The starting design is a nanobody modelled against a DUF6970 domain-containing protein from Xanthomonadales. Every structure and change in binding described here is computed, not measured.

Target: MKAATIALALLATLATSGAACATKVQATAPWLDQLVARFQAEAVANPPRRILRYRYRGQTVYYVPPSCCDQPGILYDEAGTQVCEPDGGISGRGDGRCTDFHEQRSAESLIWSDSRSR

Starting design: EVQLVESGGGLVQPGGSLRLSCAASGFSFYLFGNIGWVRRAPGKGEELVARINTLFGTTSYADSVKGRFTISADISKNTAYLQMNSLRVEDTAVYYCASIGRDLSQGKLYPRYWGQGTLVTVSS

Residues are numbered sequentially along each chain, not by an antibody scheme. The binder's CDR1 covers a largely hydrophobic patch around target L35, F39 and I74, while CDR2 meets the helix carrying target W31 and Q34. CDR3 runs along target T81 to V83 and forms salt bridges with nearby charged residues.

What does L31Y do in CDR1?

Binder L31 rests against target F39 and I74, with its backbone hydrogen-bonded to target Y76. The candidate is predicted to bind worse. Tyrosine keeps these contacts and adds target L35 and E42, but binder F27 loses target P72 and I74, and binder Y30 loses target F39. The larger ring probably displaces its neighbours.

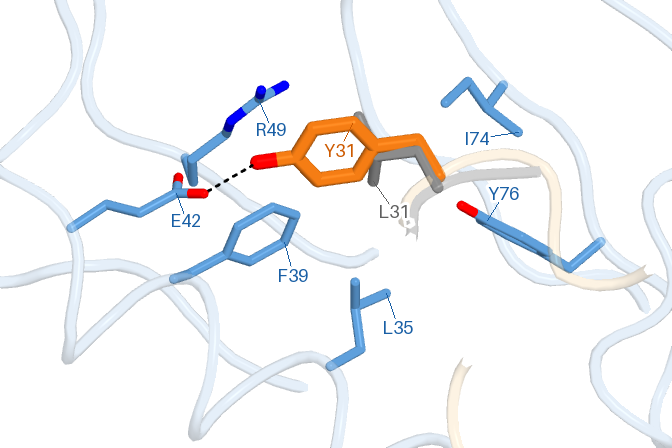
L31Y is shown with the old side chain gray, the new one orange, and target residues including F39, E42 and I74 blue. The close-ups each come from a single predicted structure, whose polar contacts are dashed; only those that persist from model to model count as bonds in the text.

How does L55A/R102Y fare?

Binder L55 touches target Q34, while binder R102 forms a salt bridge with target D77, lies against T81 and pairs backbones with Q82. Predicted affinity is lower. Alanine meets target W31, and tyrosine gains target V83 but gives up the salt bridge. Binder L104 also loses its bond to target Q59. The missing charge may matter, though either substitution could contribute.

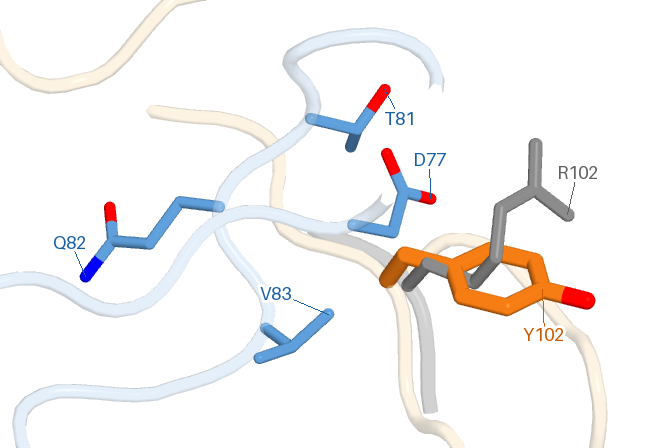
R102Y is shown beside target D77, T81, Q82 and V83.

What comes of Y30T/Y110F?

Binder Y30 lies across target L35, R38 and F39 and hydrogen-bonds to E42, while binder Y110 leans on target R97. The calculation disfavors the pair. Phenylalanine keeps target R97, and threonine keeps the bond to target E42 but no longer reaches L35. Reduced coverage of the helix is a plausible cause, although it is not isolated.

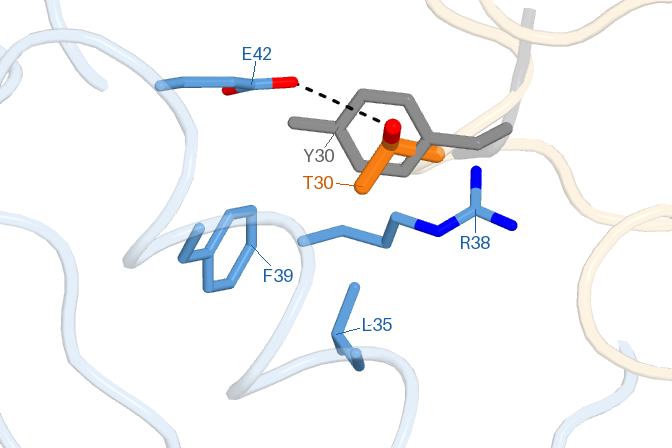
Y30T appears with target L35, R38, F39 and E42.

What happens with L31G?

This substitution removes the binder leucine seated on target F39 and I74. Predicted binding is greatly reduced, and the nanobody cannot be placed reliably. Glycine probably both empties a hydrophobic contact and loosens the loop. Taken with the tyrosine result, this suggests a site suited to leucine's size.

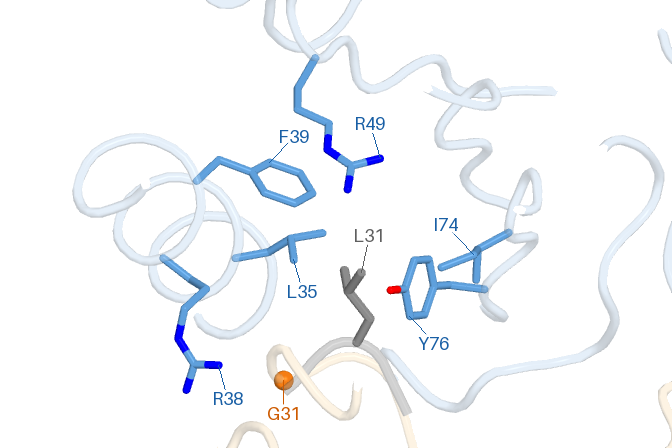
L31G is shown among target F39, I74 and Y76.

How does R102Y/R112D compare with the baseline?

These binder arginines form salt bridges, R102 with target D77 and R112 with target E85 and D95. The candidate is predicted to bind far more weakly, and no dependable arrangement emerges. Removing both positive charges while placing an aspartate near acidic residues likely turns attraction into repulsion.

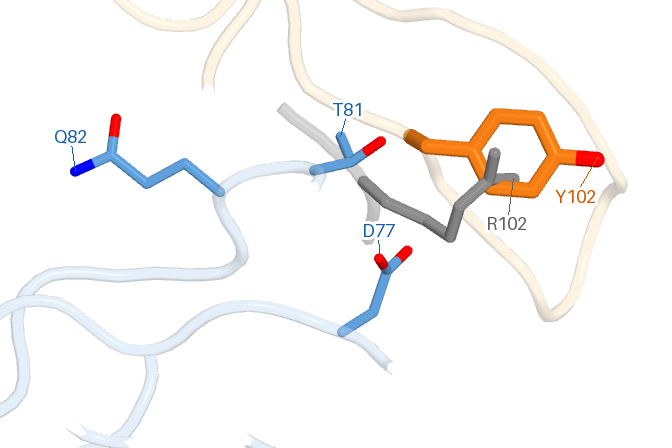
R102Y, with the variant laid onto the earlier design's pose, is shown near target D77, T81 and Q82.

What about R112V?

Besides its salt bridges to target E85 and D95, binder R112 touches and hydrogen-bonds to target Q82. Predicted binding is essentially unchanged, so the starting design remains the baseline. Valine keeps only the packing against target Q82, and binder V2 picks up target P72. The salt bridges appear dispensable, perhaps because water competes for these charges.

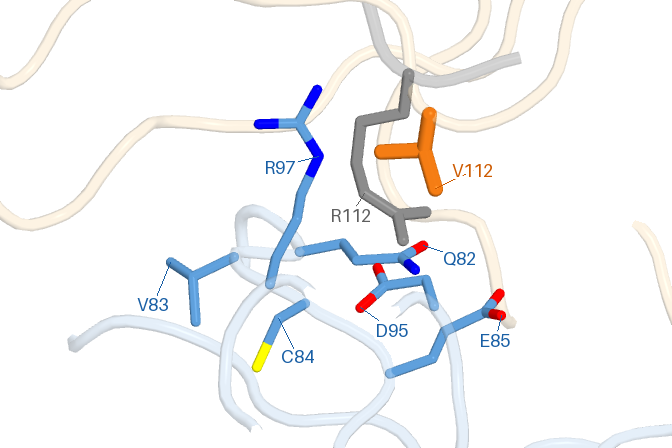
R112V appears beside target Q82, E85, D95 and R97.

What does F56S do in CDR2?

Binder F56 sits against target P30, W31 and Q34. This candidate is predicted to bind better and becomes the baseline. Serine only grazes target W31, while binder N53 gains a hydrogen bond to the backbone of target A79. Removing the bulky ring may let CDR2 settle more comfortably, despite the lost packing.

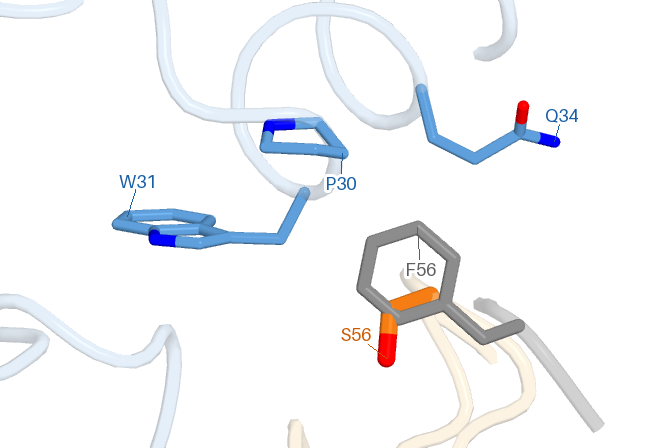
F56S is shown with target P30, W31 and Q34.

Where does Y113I lead?

In the new baseline, binder Y113 makes only glancing contact with target E85. Predicted affinity is higher, and the substitution is carried forward with F56S. Isoleucine has no lasting contact with the target, but binder S99 and the backbone of I100 now hydrogen-bond to target Q82. The benefit is probably indirect, through the shape of CDR3.

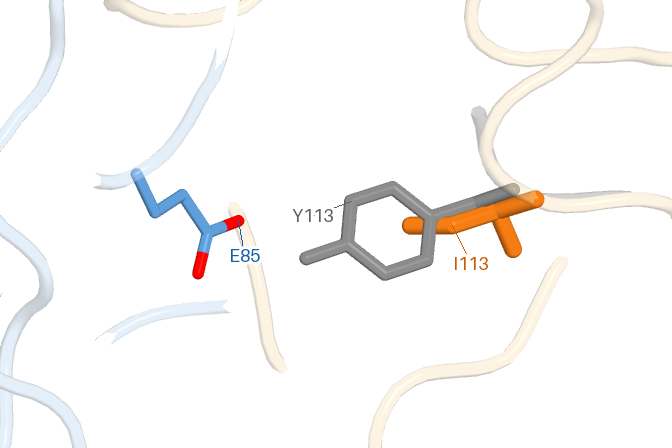
Y113I appears next to target E85.

What is the effect of Y30Q/S56V?

Binder Y30 now packs against target R38, F39 and E42, with hydrogen bonds to R38 and E42, while binder S56 brushes target W31. The pair is predicted to bind more weakly. Valine rests on target W31, but glutamine retains only a backbone bond to target R38, and binder S99 and I100 release target Q82. Losing the aromatic ring may again be costly, though the valine could share responsibility.

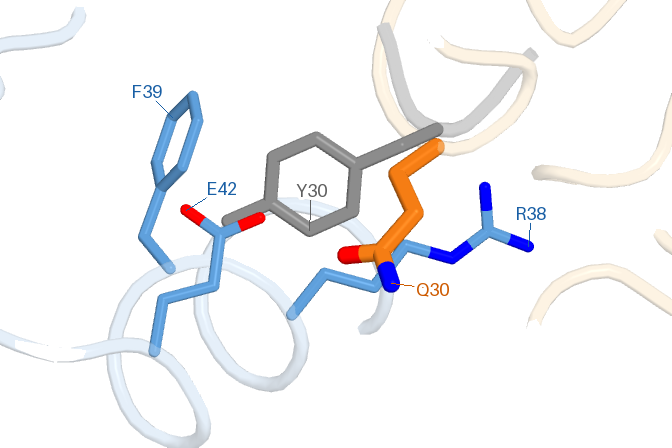
Y30Q is shown against target R38, F39 and E42.

How does L104T fare in CDR3?

Binder L104 nestles against target Y56 and V83, with a backbone hydrogen bond to target Q59. Predicted affinity is far lower. Threonine keeps target V83 and Q59 and adds a hydrogen bond to R57, but loses Y56. A new polar bond apparently cannot replace leucine's hydrophobic contact with that ring.

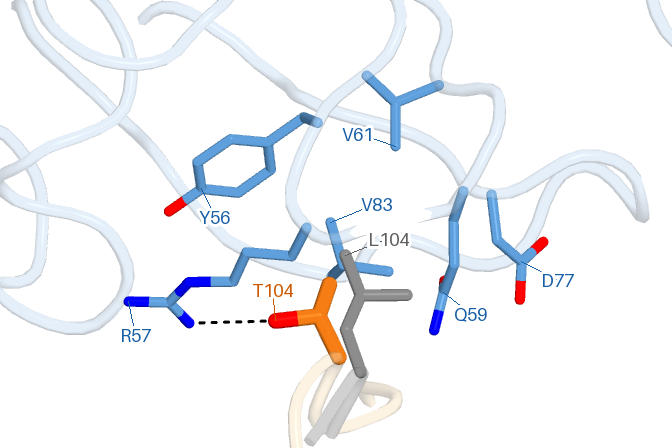
L104T appears among target Y56, R57, Q59 and V83.

What does R102Y do by itself?

Binder R102 holds its salt bridge to target D77, along with contacts to T81 and the Q82 backbone. The substitution is disfavored by the calculation. Tyrosine preserves the target T81 and Q82 contacts but loses D77, and binder S99 and I100 lose their bonds to target Q82. This charge pair seems to matter more than those of binder R112.

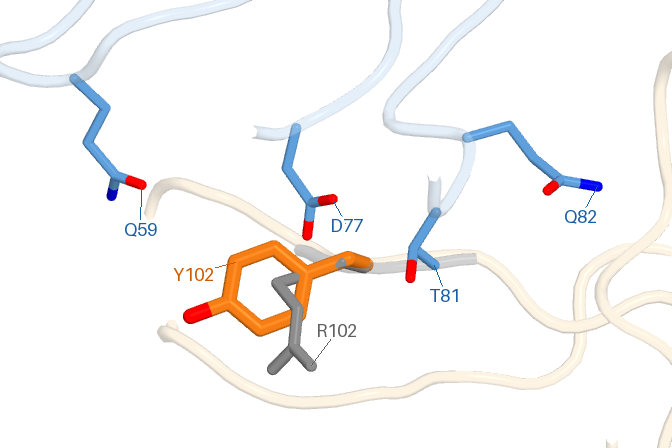
R102Y is shown with target Q59, D77, T81 and Q82.

What happens with L55F?

In this baseline, binder L55 lies among target W31, L35, R38 and Y76. Predicted binding stays about the same, and leucine is retained. Phenylalanine touches the same residues, while binder Y30 loses its hydrogen bond to target E42. The site seems to accept either hydrophobic side chain.

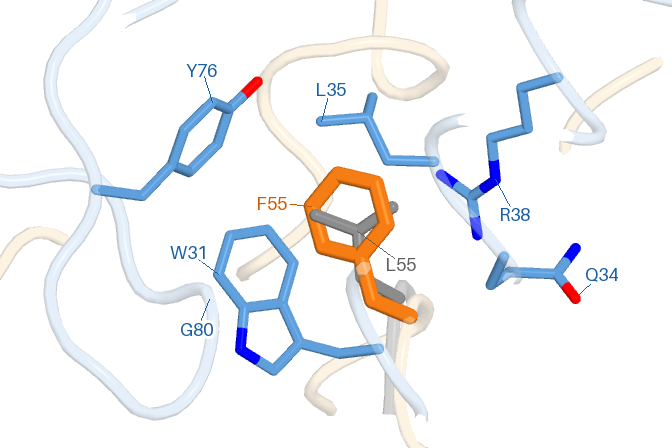
L55F appears among target W31, L35, R38 and Y76.

How does R112Y compare?

Binder R112 here forms a salt bridge with target E85. Predicted affinity is about level, and the baseline stands. Tyrosine lies against target Q82 and R97 instead, while hydrogen bonds rearrange elsewhere. As with valine, a neutral side chain appears tolerable.

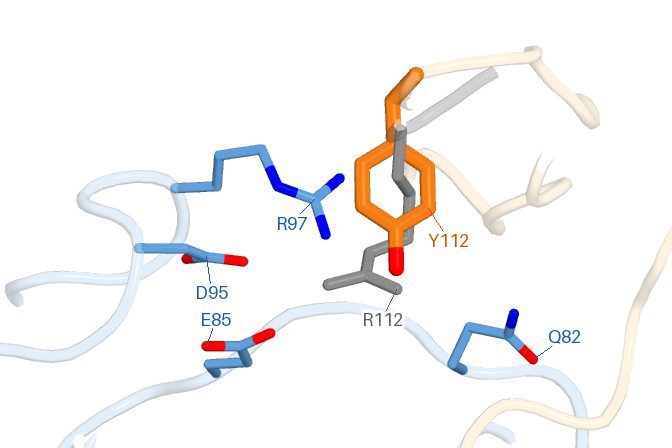
R112Y is shown near target Q82, E85, D95 and R97.

What comes of G33N/T54P?

Binder G33 scarcely meets target Q82, and binder T54 hydrogen-bonds to target R38. The calculation strongly disfavors this candidate. Asparagine reaches target Y76 and bonds to the G80 backbone, binder N34 loses target G80 and T81, and proline makes no stable contact. Crowding at the former glycine or backbone strain from proline could be responsible, but their effects cannot be separated.

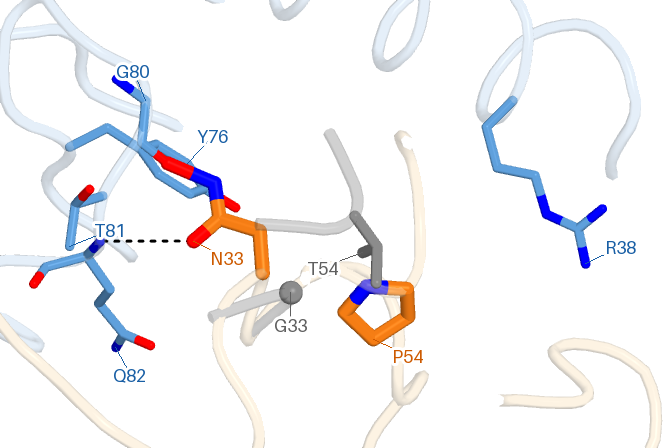
G33N/T54P appears with target R38, Y76, G80, T81 and Q82.

What is the effect of T54A/G101H?

Binder T54 bonds to target R38, while binder G101 only skims target T81 and Q82. The candidate is predicted to bind more tightly, and both substitutions are kept. Alanine lets go of target R38, and histidine packs against target Q82. Binder Y30, N34 and N53 gain contacts with target L35, T81 and G80 respectively, while binder F32 loses its packing. Histidine may fill unused space, but neither substitution can be credited alone.

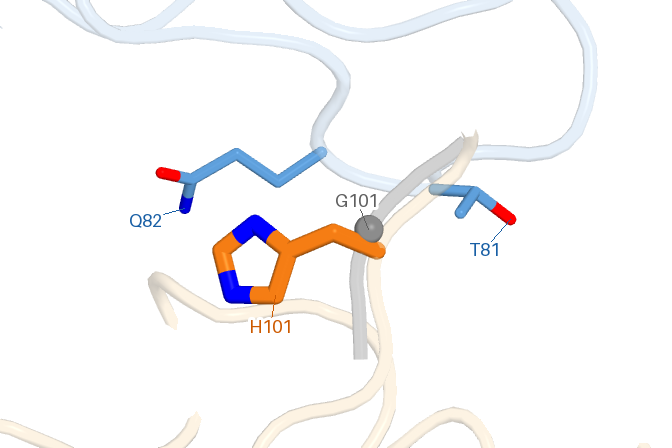
G101H is shown beside target T81 and Q82.

The best design overall carries T54A/F56S/G101H/Y113I. It is predicted to bind far better than the start, and its interface is modelled with confidence.

Final design: EVQLVESGGGLVQPGGSLRLSCAASGFSFYLFGNIGWVRRAPGKGEELVARINALSGTTSYADSVKGRFTISADISKNTAYLQMNSLRVEDTAVYYCASIHRDLSQGKLYPRIWGQGTLVTVSS

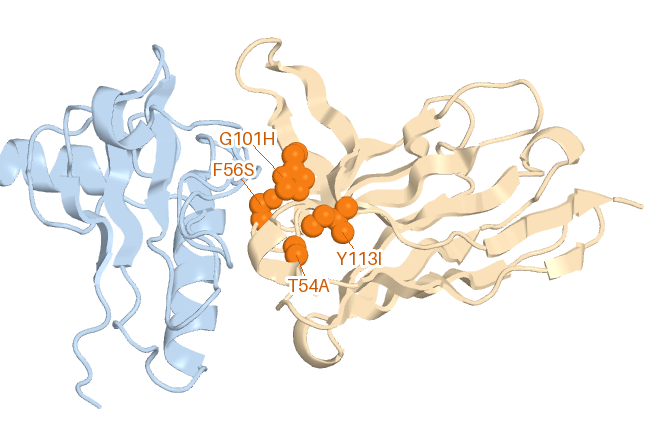
The whole final complex is shown with the target pale blue, the binder pale orange, and side chains that differ from the start as orange spheres.

What does this target want from a binder?

The predictions favor hydrophobic anchors: binder L31 against target F39 and I74, and binder L104 against target Y56 and V83. They also favor arginine at binder 102, paired with target D77, and probably tyrosine at binder 30 along the target helix. Small serine is preferred to phenylalanine at binder 56, isoleucine to tyrosine at 113, and alanine at 54 is favored together with histidine at 101. Binder 55 accepts leucine or phenylalanine, and 112 tolerates valine or tyrosine.

On the binder, the calculations argue against glycine or tyrosine at 31, a short polar residue such as threonine at 104, and tyrosine at 102, especially alongside aspartate at 112. They also weigh heavily against combining asparagine at 33 with proline at 54.